The target is a lipocalin-like domain-containing protein from Lentzea, possibly just one domain of it. The site consists mostly of β-strands, with neighboring loops, and mixes nonpolar and charged side chains. The binder is a nanobody.

Target sequence: MEIAGQWRVRVGRPGGETESELDFAEDGTATLVKGGRGSGTWTATGAGTFSYRITEEMTDPAGTVEINQDAVLNGDAFVSSGITTVRLADGSTIREAHVRITALRRT

Starting binder: EVQLVESGGGLVQPGGSLTLSCAASGFTVSSHKMAWYRQAPGKKRELVAFIPVLGITVYMDSVKGRFTISRDNAKNSVYLQMNSLRAEDTAVYYCAAVGSKKGRTSWGQGTLVTVSS

Predicted structure:
Amino acid sequence: MEIAGQWRVRVGRPGGETESELDFAEDGTATLVKGGRGSGTWTATGAGTFSYRITEEMTDPAGTVEINQDAVLNGDAFVSSGITTVRLADGSTIREAHVRITALRRT
Amino acid sequence: EVQLVESGGGLVQPGGSLTLSCAASGFTVSSHKMAWYRQAPGKKRELVAFIPVLGITVYMDSVKGRFTISRDNAKNSVYLQMNSLRAEDTAVYYCAAVGSKKGRTSWGQGTLVTVSS
């Protein structure tokens, strides 16, 4: 079972699904590579389990969206869930909500 | 060329509903940060609703529970369903493909919503 690599992801939420791609590098770096820019880390947490955190920056207004995910790997797929935190640069809005992500290894 | 074309604005009474549409071309909405903003006369443009790439949908507090952002990936379109409209919702509404740190936000031309008795 290998966590590192490129993954096609779908984010399920009210208002519609987003499709994107993540790169998990061997050194523990996680990168959002489609539809925006985001970076963070991933770490193995057990047999077939890992966690990852990615922060994307936004403009107009300036702010960040951070996801924290606990994932279960099953072959060429994983499912993860965790908390999303949204912060505007002026400190005016902080939103925390659960988001679920499903992923397939990119071939 | 990225283009965003809003439609669906108009005059509506308080308590009424409108659906705003945003047709996108030059990119795929399903893989981008998308948002609705609004600007009332004499005021700064403000975020109304936002779909991030990875996170949860975000609404400003004053519209939460009344407005819903959504998208139809087959039509490459984004919508704003506005219910229980109030006079304070009167504004020009803009669809946006929101930029990242060094990226530019792309804006539509706007559609006017007037909520008046």
């Amino acid at each position: 079972m290998e966590i590192a690599g490129q993954w096609r992801v779908r984010v399920g939420r009210p208002g519609g699904e987003t499709e994107s791609e993540l790169d998990f590098a061997e050194d523990g770096t996680a990168t959002l590579v489609k539809g925006g820019r985001g970076s963070g880390t991933w770490t193995a947490t057990g047999a077939g389990t890992f966690s990852y955190r990615i922060t994307e920056e936004m403009t107009d207004p300036a702010g960040t969206v951070e996801i924290n995910q606990d994932a279960v790997l099953n072959g060429d797929a994983f499912v993860s869930s965790g908390i999303t935190t949204v912060r505007l640069a002026d400190g005016s809005t902080i939103r925390e909500a659960h988001v679920r992500i499903t992923a397939l290894r990119r071939t | 060329e990225v283009q965003l074309v809003e439609s669906g604005g108009g005059l509506v009474q308080p308590g009424g509903s409108l659906t705003l549409s945003c047709a996108a071309s030059g990119f795929t909405v399903s893989s981008h940060k998308m948002a609705w903003y609004r600007q009332a006369p004499g005021k700064k443009r403000e975020l109304v609703a936002f779909i991030p790439v990875l996170g949860i949908t975000v609404y400003m507090d004053s519209v939460k529970g009344r407005f819903t952002i959504s998208r139809d990936n087959a039509k490459n379109s984004v919508y704003l369903q506005m219910n229980s409209l109030r006079a304070e919702d009167t504004a020009v509404y803009y669809c946006a493909a929101v930029g990242s740190k060094k990226g530019r936000t792309s804006w539509g031309q706007g559609t006017l919503v007037t909520v008046s008795s």

Every structure and binding outcome here is a computational estimate, and none has been measured. Numbering runs sequentially along each chain rather than following an antibody scheme. Mutations are always in the binder, and each variant is built on and compared with the best design so far, the template.

## Variant 1: positions 54, 100 and 101

The mutations are L to F at position 54 in CDR2, and S to Y at position 100 and K to R at position 101 in CDR3. On the target, L54 touches L32, I54 and I67 and hydrogen-bonds through its backbone to E56, S100 bonds to the R37 backbone, and K101 rests against E57. Probably, these mutations leave the binder binding more tightly, and all three enter the template.

F54 reaches target V9, V11, S20, L22, L32, I67 and I101, while Y100 and R101 make no lasting contact. Better filling of a hydrophobic pocket is a plausible reason, though no mutation is tested alone.

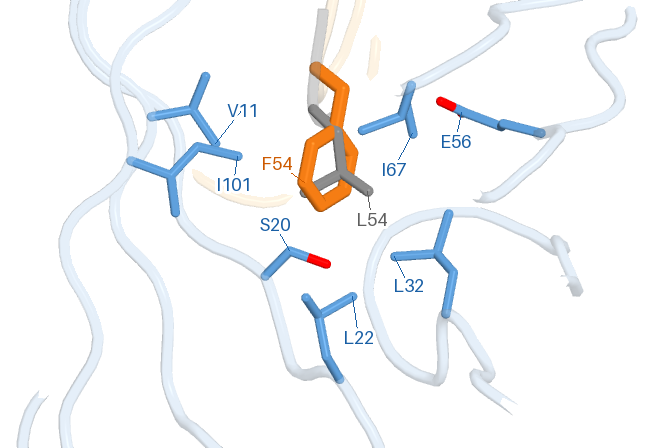
L to F at position 54, with the old side chain gray, the new one orange, and target residues including V11, L32 and I67 blue. These views use one predicted model apiece and draw its polar contacts as dashes; a bond that most other predictions lack is treated as absent in the text.

## Variant 2: position 53

Binder V53 in CDR2 touches target G35, and its backbone bonds to target R13 and T18. What is modeled here is V to Y at position 53, and it appears to impair binding. Tyrosine lies against T18 and bonds to the G35 backbone, but loses the T18 hydrogen bond. The ring may displace the loop.

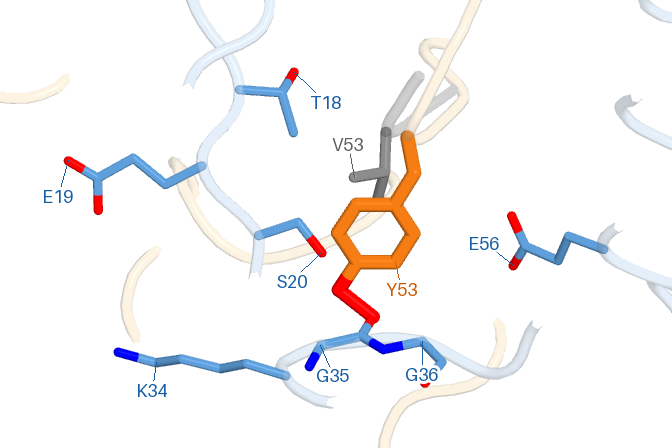
V to Y at position 53, beside target T18 and G35.

## Variant 3: position 58

Binder V58 in CDR2 sits against target V86 and R95. V to Y at position 58 is expected to lower affinity. Tyrosine keeps R95 but trades V86 for target L88, suggesting that the compact valine fits this surface better.

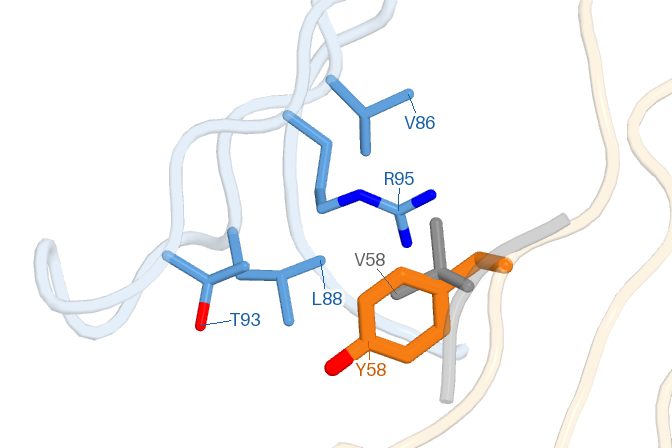
V to Y at position 58, with target V86, L88 and R95.

## Variant 4: position 54

Binder F54 occupies the hydrophobic pocket. Once F to I at position 54 is in the sequence, predicted affinity is lower. Isoleucine touches only target L32 and I67, so being nonpolar seems insufficient without the ring's reach.

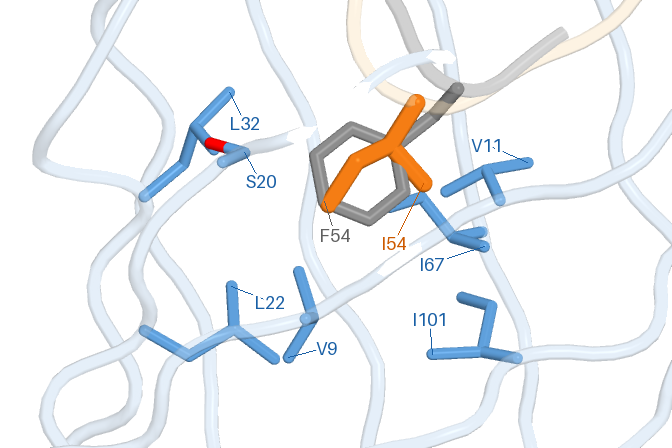
F to I at position 54, among target V9, V11, L32 and I67.

## Variant 5: positions 54, 59 and 103

This variant combines F to Y at position 54, Y to E at position 59 in CDR2, and G to K at position 103 in CDR3. F54 fills the pocket, the Y59 backbone bonds to target R95, and G103 grazes target T59. Modeled binding, given these mutations, drops sharply.

Y54 keeps the pocket contacts, E59 keeps the backbone bond, and K103 finds no stable partner. Burying a hydroxyl among nonpolar residues could be costly, but the three effects cannot be separated.

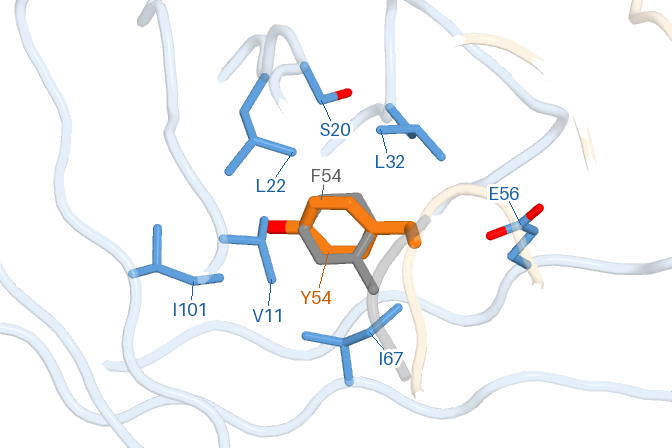
F to Y at position 54, among target V11, L32, E56 and I67.

## Variant 6: position 31

Binder S31 in CDR1 only brushes target E19, K34 and G35. Probably, S to H at position 31 leaves the binder binding about as tightly, so the template stands. Histidine hydrogen-bonds to E19 and K34, but these bonds may merely replace ones to water.

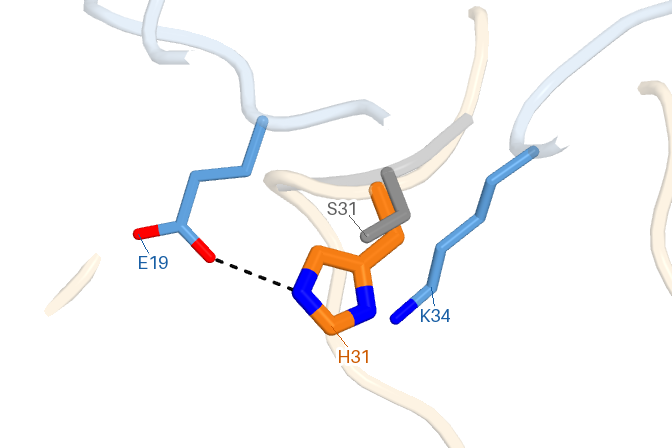
S to H at position 31, with target E19 and K34.

## Variant 7: positions 51, 52 and 56

CDR2 receives I to V at position 51, P to E at position 52 and I to T at position 56. On the target, I51 touches R13 and G15, the P52 backbone bonds to R13, and I56 touches A97. As modeled, the combination appears to leave binding essentially unaffected, and it is not kept.

V51 loses its contacts, E52 exchanges the R13 bond for contact with target V65, and T56 adds target V86. Gains and losses may cancel.

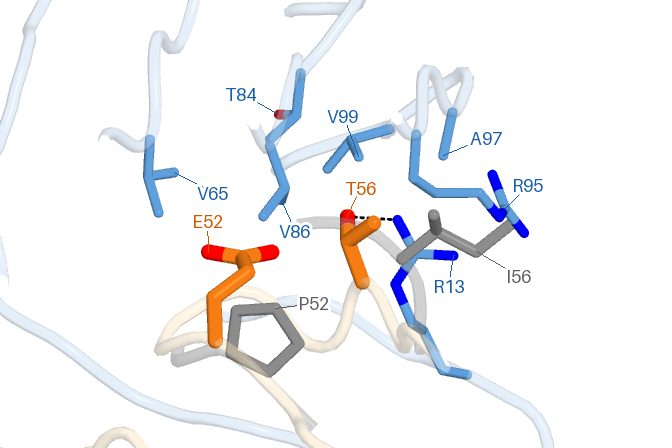
I to T at position 56 and P to E at position 52, with target R13, V65, V86 and A97.

## Variant 8: position 51

Binder I51 leans on target R13 and G15. I to L at position 51 is expected to leave affinity roughly intact, and isoleucine stays. Leucine only skims G15, which suggests that this packing contributes little.

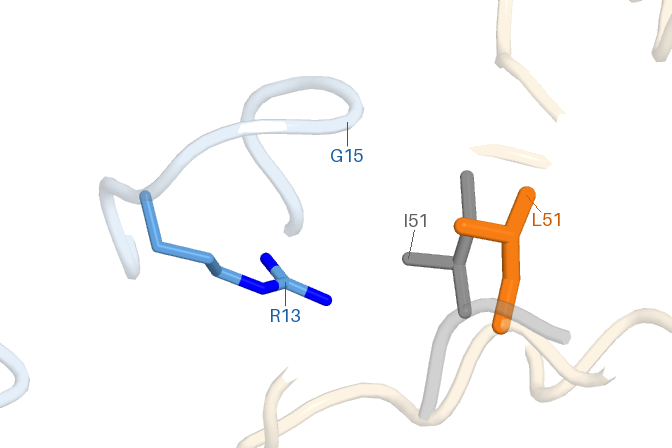
I to L at position 51, beside target R13 and G15.

## Variant 9: position 31

Binder S31 lies at the fringe of target E19, K34 and G35. Once S to G at position 31 is in place, computed affinity is about unchanged, and serine stays. Glycine makes only faint contact, so the hydroxyl seems dispensable.

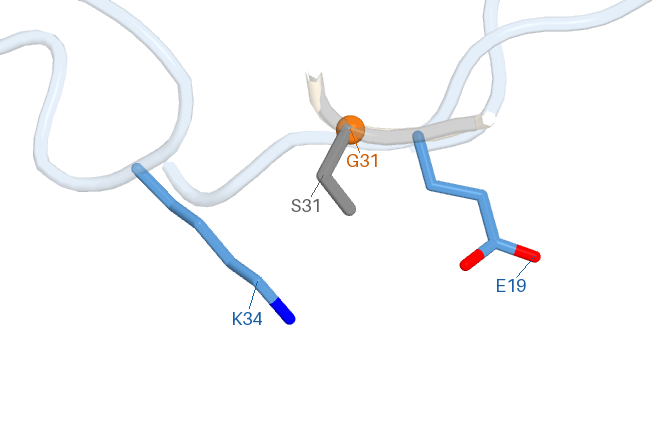
S to G at position 31, near target E19 and K34.

## Variant 10: position 56

Binder I56 rests on target A97. Predicted binding, given I to G at position 56, rises, and this variant becomes the template. Glycine hardly meets the target, but the backbone of binder F54 gains a bond to target T84 while its ring loses target V9 and L22. Removing bulk and freeing the backbone may let the loop settle more favorably.

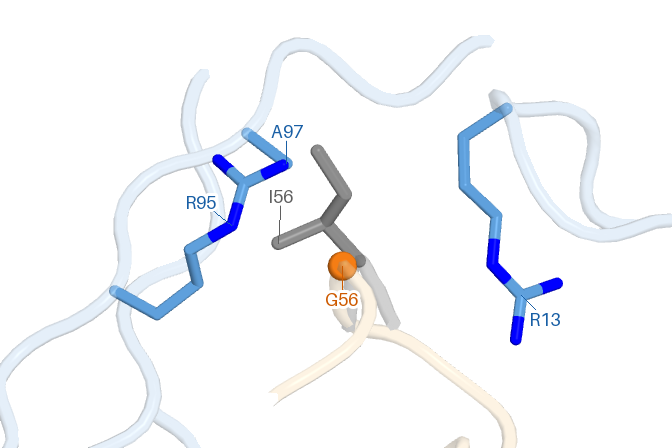
I to G at position 56, with target R13, R95 and A97.

## Variant 11: position 31

Binder S31 still lightly touches target E19, K34 and G35. Probably, S to D at position 31 leaves binding about as tight, and it is not carried forward. Aspartate forms a salt bridge with K34, perhaps offset by lost hydration or the nearby negative E19.

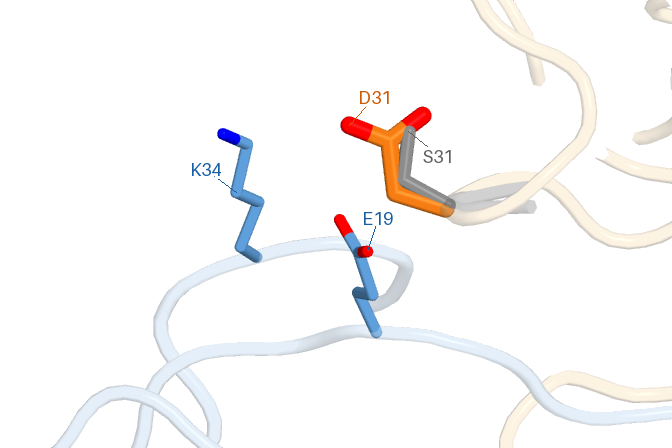
S to D at position 31, beside target E19 and K34.

## Variant 12: position 55

Binder G55 in CDR2 bonds through its backbone to target R13. The mutation modeled is G to E at position 55, and it appears to impair binding severely. Glutamate forms a salt bridge with R13 and touches target A97 and V99, so the contacts do not explain the loss. Backbone strain or a partly buried charge might.

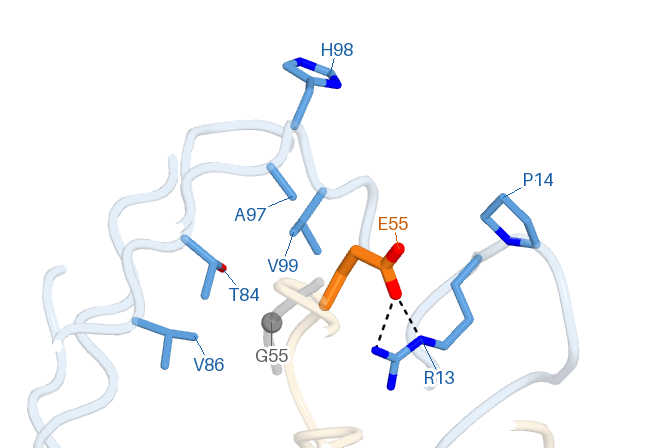
G to E at position 55, with target R13, A97 and V99.

## Variant 13: position 33

Binder K33 in CDR1 lies against target M58. K to W at position 33 is expected to lower affinity greatly. Tryptophan contacts target E56, E57, M58 and V65, but the binder shifts: its S30 loses a backbone bond to target E19, and its F50 leaves target M58 and P61. The ring is probably too large for this spot.

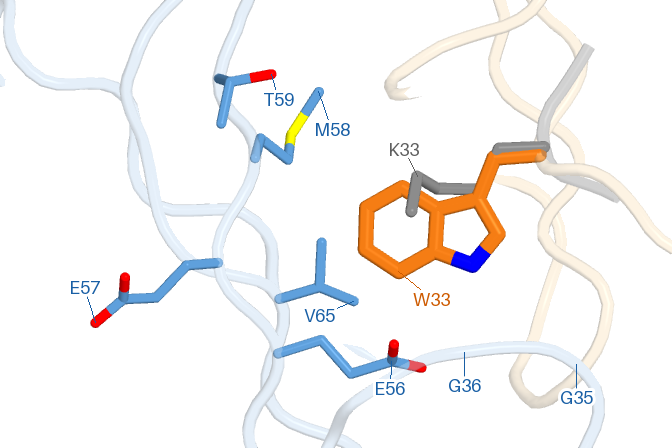
K to W at position 33, among target E56, E57, M58 and V65.

## Variant 14: position 52

The backbone of binder P52 bonds to target R13. Once P to I at position 52 is in the sequence, predicted affinity is lower. That bond survives, but binder V53 loses target R13 and G35, and binder T57 loses its bond to target R95. Proline may help shape the loop, although glutamate is tolerated here alongside other mutations in variant 7.

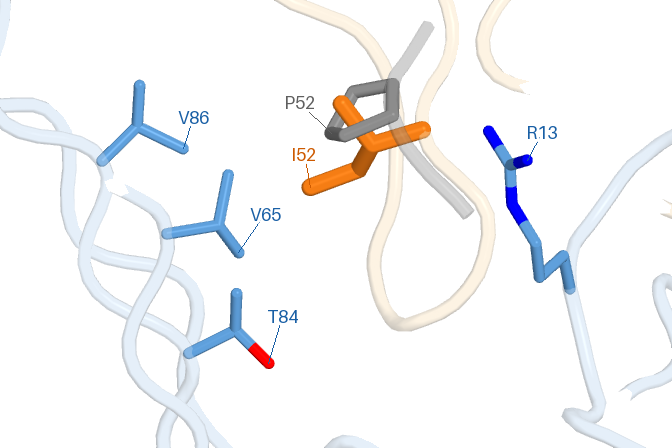
P to I at position 52, with target R13 and V65.

## Variant 15: position 53

Binder V53 touches target G35 and makes backbone bonds to target R13 and T18. Computed binding, given V to K at position 53, drops steeply. Lysine keeps both bonds but loses G35. A positive charge near R13 may add a penalty, since the contact changes alone look modest.

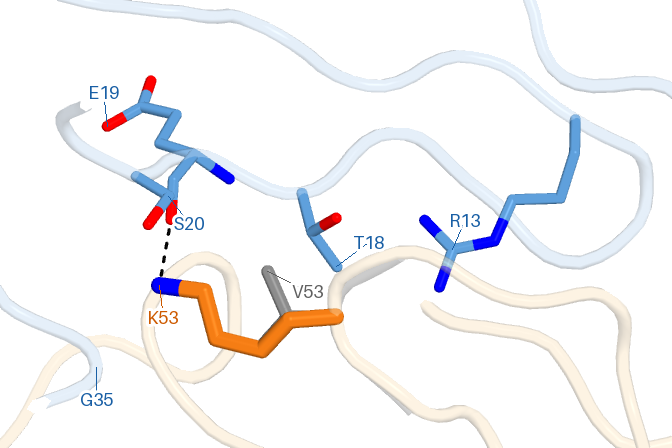
V to K at position 53, near target R13, T18 and G35.

## Variant 16: position 33

Binder K33 touches target M58, but its salt bridge to target E56 in the starting design is absent from the template. Probably, K to N at position 33 leaves the binder binding far more tightly, and the mutation is kept.

Asparagine hydrogen-bonds to E56, binder S31 engages target E19 and K34, and binder Y37 settles against target D60. Together with the tryptophan result, this suggests that a short polar side chain lets the surfaces seat better.

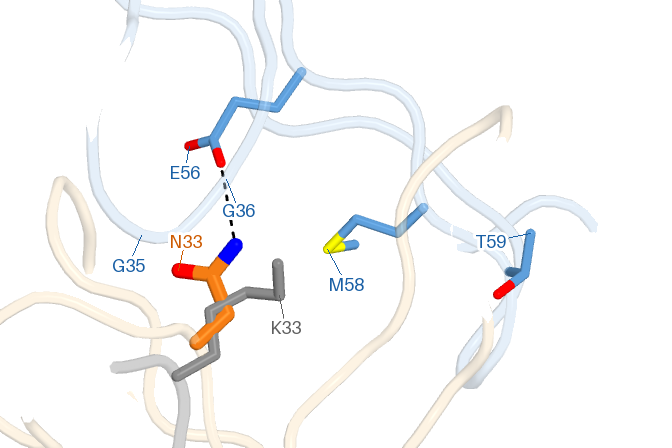
K to N at position 33, with target E56 and M58.

## What the target wants

Variant 16 is the best design overall, with a confidently modeled interface and far stronger predicted binding than the start. It carries N33, F54, G56, Y100 and R101.

Final binder: EVQLVESGGGLVQPGGSLTLSCAASGFTVSSHNMAWYRQAPGKKRELVAFIPVFGGTVYMDSVKGRFTISRDNAKNSVYLQMNSLRAEDTAVYYCAAVGYRKGRTSWGQGTLVTVSS

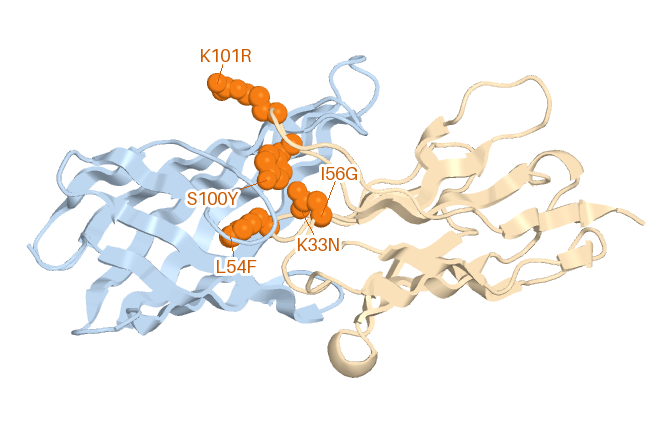
The whole final complex, with the target pale blue, the binder pale orange, and side chains that differ from the start as orange spheres.

The predictions favor a binder with phenylalanine at 54, reaching the pocket of target V11, L32, I67 and I101, and a short polar residue at 33, facing target E56. Around F54 they prefer a compact CDR2, with P52, V53, G55, G56 and V58, whose backbone bonds to target R13, T18 and T84. Binder positions 31 and 51 tolerate the substitutions tried.

Binder Y37, L47, F50, T105 and W107 cover the target loop at D60 and P61, although no variant tests them. Binder Y100 and R101 end up against target R37 and E57, with their individual contributions unknown.

The predictions argue against a bulky ring at 33, 53 or 58, isoleucine at 52 or 54, lysine at 53 and glutamate at 55. In these models, an added hydrogen bond or salt bridge is no guarantee of tighter binding, and the fit of the surrounding loop seems to matter more.